A phenylalanine on a target strand stood out at this site, ringed by side chains from both helices of a 72-residue minibinder. The target was a TonB C-terminal domain-containing protein from Fluviicola.

Target sequence: MKKLFLLALTFFSYSNADSQVLSGTLIDSDRKLLTKDASFVFTNAIEGVIVVELAVNREGKVTATKIIGEQSTIKSTPSKIKAENSAKKLTFTAGTRYAPFEHVLVKYTYKKTATN

Starting binder: MTLEEWYERMVEWFEKKVEEYEERMDKAVEEGAPDEEFEKILEEMSEAFDMFFKAQEIYRRRKKEQEEAESS

This is the structural model for those sequences.
Amino acid sequence: MKKLFLLALTFFSYSNADSQVLSGTLIDSDRKLLTKDASFVFTNAIEGVIVVELAVNREGKVTATKIIGEQSTIKSTPSKIKAENSAKKLTFTAGTRYAPFEHVLVKYTYKKTATN
Amino acid sequence: MTLEEWYERMVEWFEKKVEEYEERMDKAVEEGAPDEEFEKILEEMSEAFDMFFKAQEIYRRRKKEQEEAESS
């Protein structure tokens, strides 16, 4: 019996922590989401996802957003705007040595009203 | 024009597009624009977004090539 349970724990942990912030040059620059209480889940009559690409400046502010249609299952304009408005409230690591803009994908999940 | 000057102009262009987009969104909200107008604004910003980050990838690639040439 080997003491390699760390691999199993690491595997279990990563699947829950990173599902909302996906990829991009911001991640490659080792910049982190600073918004602790960010909500990536909304209640909706129709379940689905909207994937948003963010342009993040050196101050860590989201300055522009783009809906990634091919990765999104929800098409309604109000839902798209809600996701973009929520994304614009996010903040990330700041630093003067970063590129003027970096990009990152985030995922918003729309779920039906919970029964609990 | 140097690679750095070209990239700086792309950054300034994108900053201006972001400002234009925000002004158009604010006006659309104020006027109670229909969903079709919002979708046009979103699409135009998406195109600018794509153009800028494609330019940034070109910049990064050419910067790496420039650095490799200087090391040889």

All structures and binding effects here were predicted by a model, and none was measured in an experiment. Each mutant was compared with the parent, the best binder up to that point.

## Mutant 1: F14M

With F14M installed, the binder was predicted to be far inferior. F14, in helix 1, lay against target A55 and F101, whereas methionine kept only F101. The pose shifted, and contacts with target T63, T77 and I81 were lost, suggesting that the ring helped seat the whole binder. The edit was dropped.

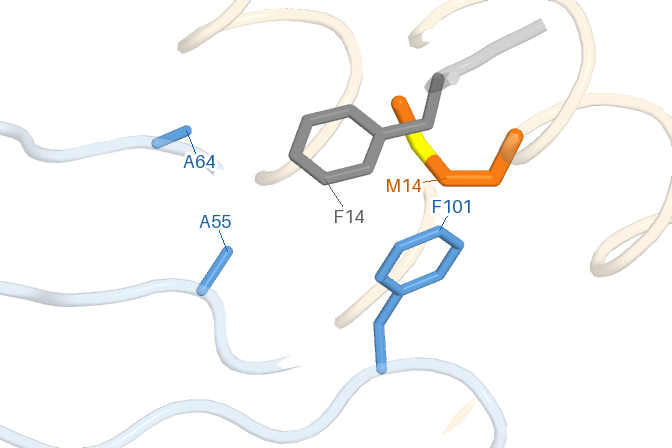
F14M near target A55, A64 and F101, with the old side chain gray, the new one orange and target residues blue. Only one of the repeated predictions is pictured each time, with dashes for its possible hydrogen bonds; the text goes by what most predictions agree on, which may be fewer bonds.

## Mutant 2: D35S

The binder bearing D35S performed like the parent in the model. Both side chains, in helix 2, rested on target T77, so the charge seemed dispensable. D35 stayed.

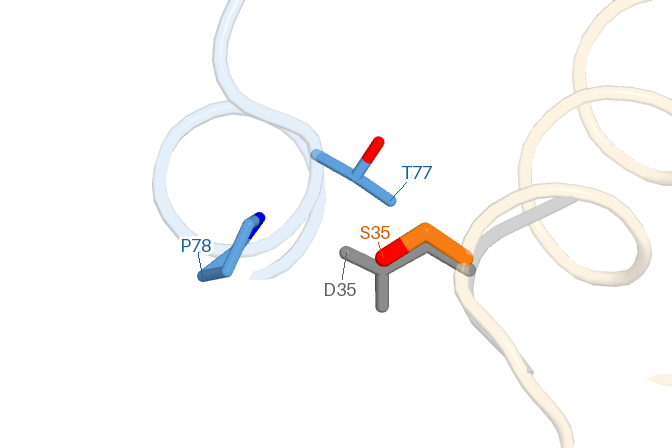
D35S beside target T77 and P78.

## Mutant 3: V29Q+E43K

In predicted binding, the V29Q+E43K mutant was improved. V29 had no steady partner, but the longer, polar glutamine hydrogen-bonded to target N85, and binder Y21 gained contact with target K88. Position 43 made no lasting contact either way. The new bond was a plausible cause, though neither edit was tested alone. This became the parent.

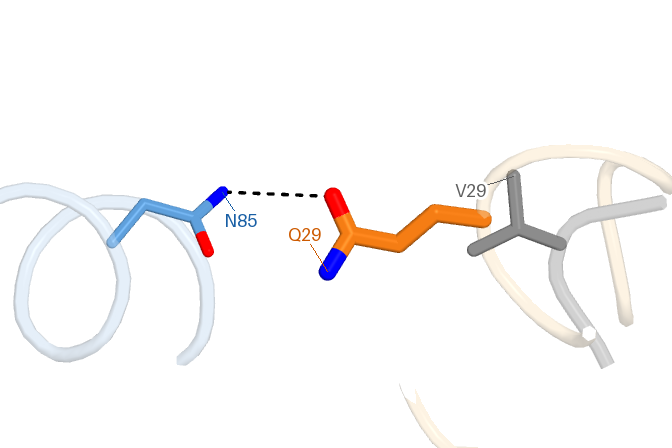
V29Q with target N85.

## Mutant 4: V18T

The V18T mutant was predicted to bind more tightly than the parent. Threonine, similar to valine in shape but carrying a hydroxyl, sat against target T63 as valine had, while binder Y21 lost target K88. These contacts did not explain the gain. The edit was carried forward.

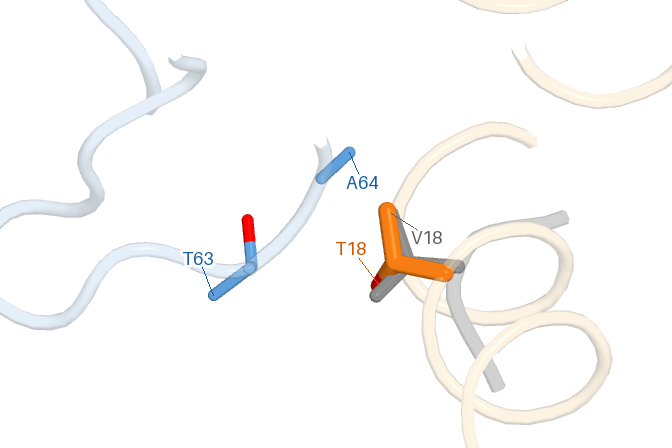
V18T beside target T63 and A64.

## Mutant 5: V11R+F49P

What V11R+F49P produced was far weaker predicted binding. In the parent, V11 touched target P100, and F49 spanned target E53, L54, A55, A64, T65 and K66. The mutant could not be placed reliably. Proline removed that ring and probably distorted helix 2, though the bulky arginine may also have hurt. Both edits were dropped.

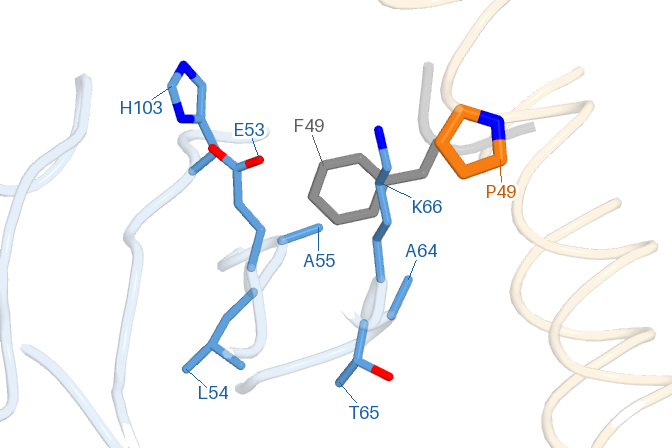
F49P laid onto the parent's pose, with target E53, L54, A55, A64, T65, K66 and H103.

## Mutant 6: Y21K+L42V

Y21K+L42V rendered the binder less potent than the parent in the model. Y21 had hydrogen-bonded to target T65 and E84, and L42 had leaned on target K80. Both replacements only grazed the target, even though lysine might have paired with E84. The bond from binder Q29 to target N85 also went. The parent was kept.

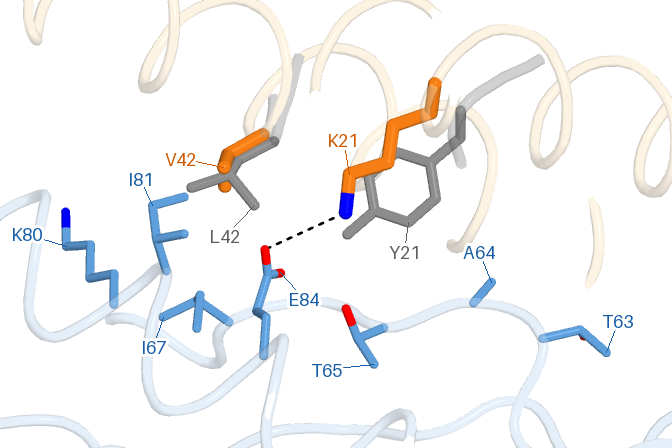
Y21K+L42V among target T63, A64, T65, I67, K80, I81 and E84.

## Mutant 7: E22N+L42R

With E22N+L42R installed, the binder was computed to be superior. E22 had only brushed the target, whereas N22 hydrogen-bonded to the backbone of target T63. R42 kept the contact with target K80, despite their like charges, and added a salt bridge to target E84. Together these gains apparently outweighed the hydrogen bonds lost from binder Y21 to target E84 and from binder E39 to target T77. Both edits were carried forward.

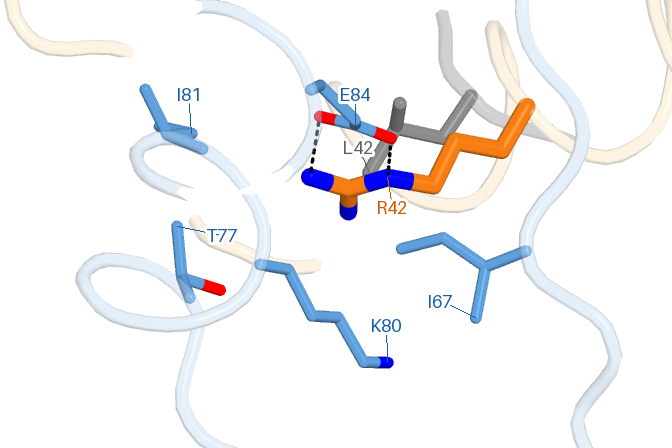
L42R among target I67, T77, K80, I81 and E84.

## Mutant 8: F49Y+E57Q

The binder bearing F49Y+E57Q was predicted to perform like the parent. Tyrosine gave up target A64 and T65 but kept the ring's other contacts and hydrogen-bonded to the backbone of target L54, perhaps an even trade. Position 57 lost a faint contact with target T25. Neither edit was kept.

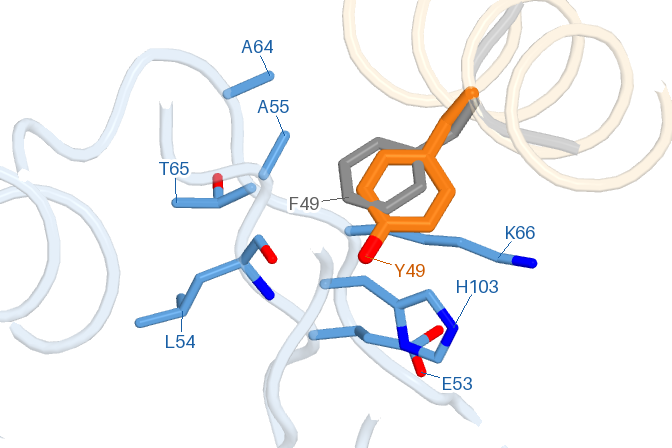
F49Y against target E53, L54, A55, A64, T65, K66 and H103.

## Mutant 9: F14V+E39K

In modelled binding, the F14V+E39K mutant was severely impaired. No dependable pose emerged. The edits removed the ring lying on target A55 and F101 and put a positive charge where E39 had formed a salt bridge with target K80. Either could have been costly, and both were dropped.

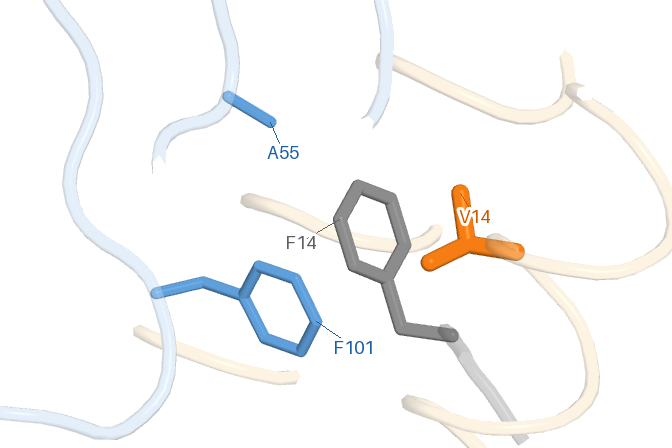
F14V with target A55 and F101.

## Mutant 10: S46D+Q56E

The S46D+Q56E mutant was expected to bind about as tightly as the parent. Aspartate touched target K66 as serine had, without forming a salt bridge. Glutamate, lacking glutamine's amide donor, lost the hydrogen bond to the backbone of target F101 and only skimmed target A99. That bond therefore seemed nonessential. The parent stayed.

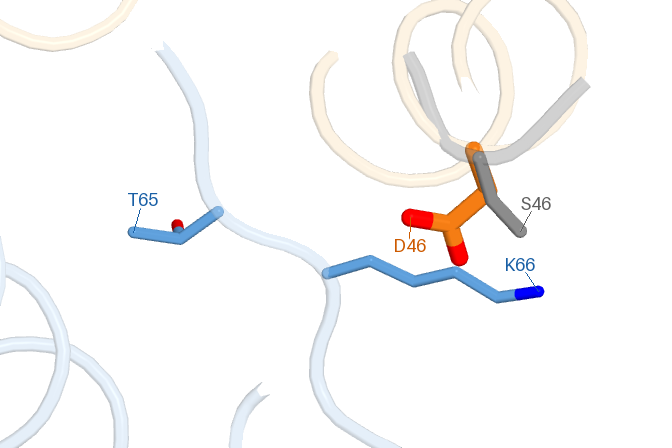
S46D beside target T65 and K66.

## Mutant 11: F14M+Q56F

F14M+Q56F produced far weaker predicted binding. Both original side chains had engaged target F101, one by packing and one through a backbone hydrogen bond, and the mutant had no trustworthy pose. F14M had been very damaging alone in the starting binder, so the part played by Q56F was unclear. Neither was kept.

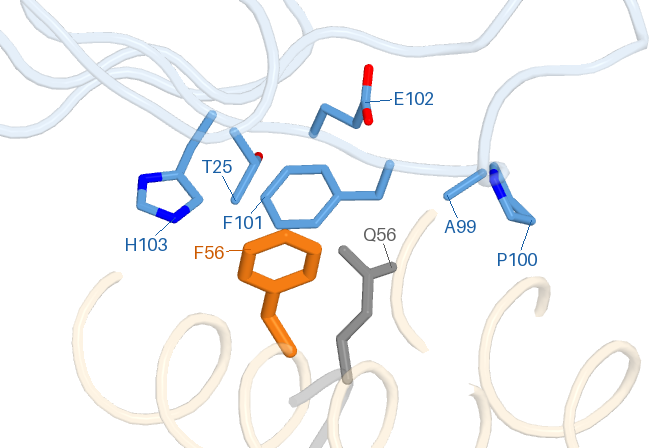
Q56F near target T25, A99, P100, F101, E102 and H103.

## Mutant 12: E57I+R60M

E57I+R60M left the binder about as potent as the parent in the model. Both original residues, late in helix 2, scarcely reached target T25. I57 found no steady partner and M60 only grazed target A99, so these hydrophobic groups apparently had little to bury against. The parent was retained.

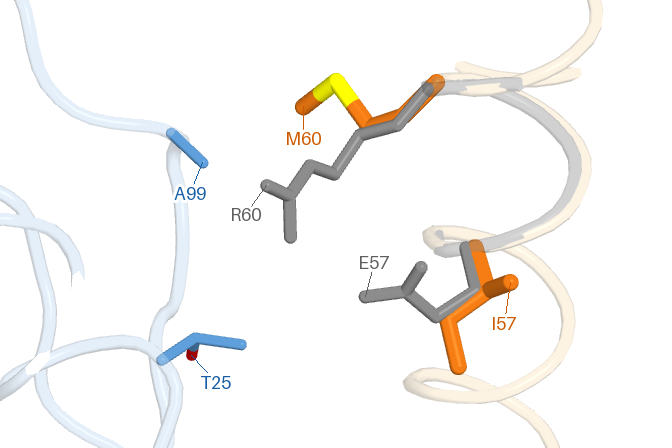
E57I+R60M near target T25 and A99.

## Mutant 13: F49H+F52S

With F49H+F52S installed, the binder was predicted to be far inferior. Histidine hydrogen-bonded to target E53 but lost target L54, A64 and T65. Serine still touched target F101, though it offered much less surface than F52, and binder Y21 and M45 both lost target A64. The polar bond probably could not replace so much nonpolar packing. Both edits were dropped.

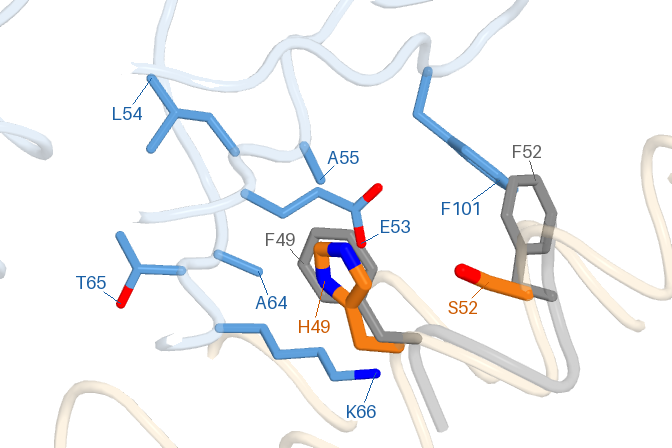
F49H+F52S with target E53, L54, A55, A64, T65, K66 and F101.

## Mutant 14: T18A+S46D

The binder bearing T18A+S46D matched the parent in predicted binding. Alanine kept target T63 but lost A64, and position 46 still met target K66. The T18 hydroxyl thus appeared unnecessary in this setting, despite the earlier gain from V18T. The parent stayed.

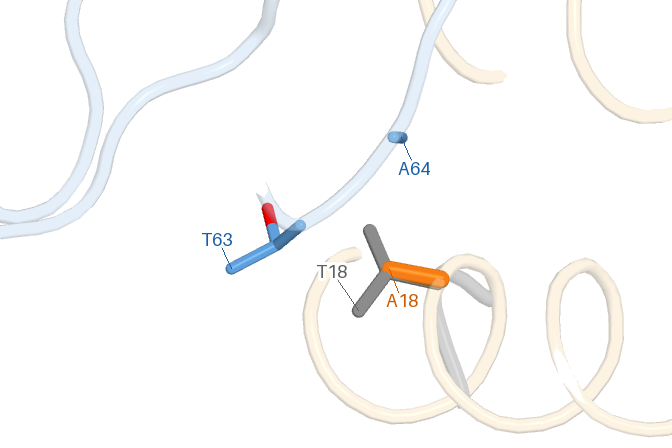
T18A beside target T63 and A64.

## Mutant 15: F14V+F52M

In computed binding, the F14V+F52M mutant was greatly impaired. Valine lost the hold on target A55 and F101. M52 kept F101 and reached A55, but binder N22 lost its bond to target T63. Methionine apparently could not make up for two missing rings, and neither edit was kept.

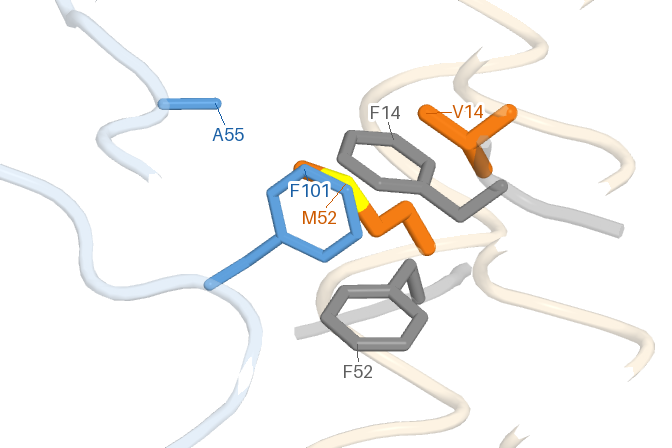
F14V+F52M with target A55 and F101.

## Mutant 16: F49E+F53Y

The F49E+F53Y mutant was predicted to bind far less tightly than the parent. F49 had covered the target strands around A55 and A64, and F53 had lain on target A55, F101, E102 and H103. The mutant's placement was too uncertain to give contacts. A carboxylate on that patch, near target E53, was a likely liability, although F53Y was never tested alone. Both were dropped.

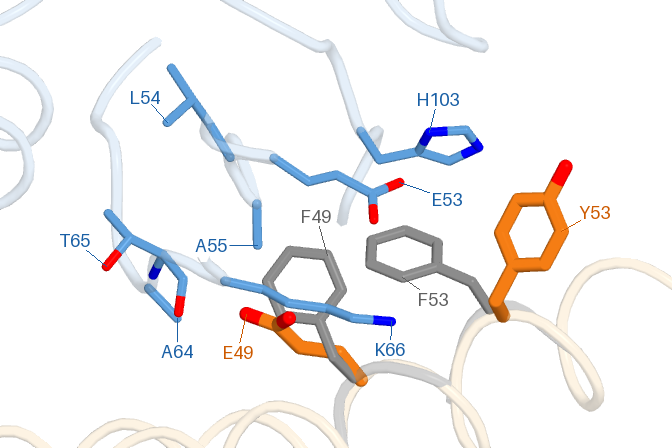
F49E+F53Y laid onto the parent's pose, with target E53, L54, A55, A64, T65, K66 and H103.

## What the predictions favored

The best design was mutant 7, carrying V18T+E22N+V29Q+L42R+E43K. It had a confidently modelled interface and was predicted to bind far better than the starting binder.

Final sequence: MTLEEWYERMVEWFEKKTEEYNERMDKAQEEGAPDEEFEKIRKEMSEAFDMFFKAQEIYRRRKKEQEEAESS

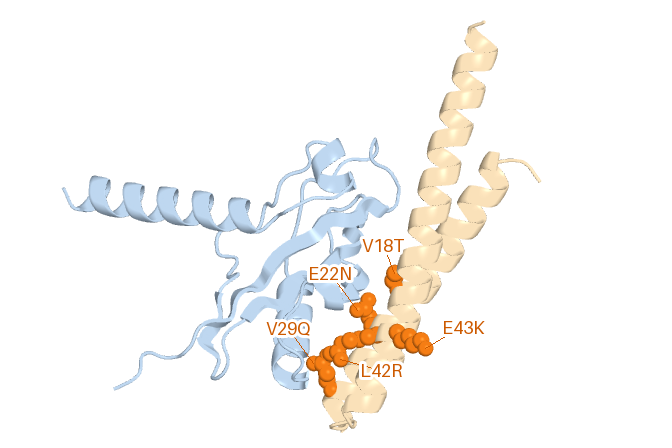
The final complex, with the target pale blue, the binder pale orange and side chains that differ from the start as orange spheres.

The predictions favored an aromatic core, with binder F14, F52 and F53 around target F101 and binder F49 across the strands bearing target A55 and A64. Every mutant lacking F14 fared far worse. At position 49, only the mutant carrying tyrosine held level. Positions 52 and 53 were changed only alongside other core residues, so their individual needs remained uncertain.

Around that core, the predicted gains came with polar side chains: a small residue at 18, asparagine at 22 for the backbone of target T63, glutamine at 29 for target N85, and arginine at 42 for target E84. Of these, only V18T was tested alone. Edits at binder positions 35, 46, 57 and 60 made little difference.

The predictions argued against methionine or valine at 14, against proline, histidine or glutamate at 49, and against giving up Y21 while shortening residue 42. They favored keeping the rings and adding polar contacts around them.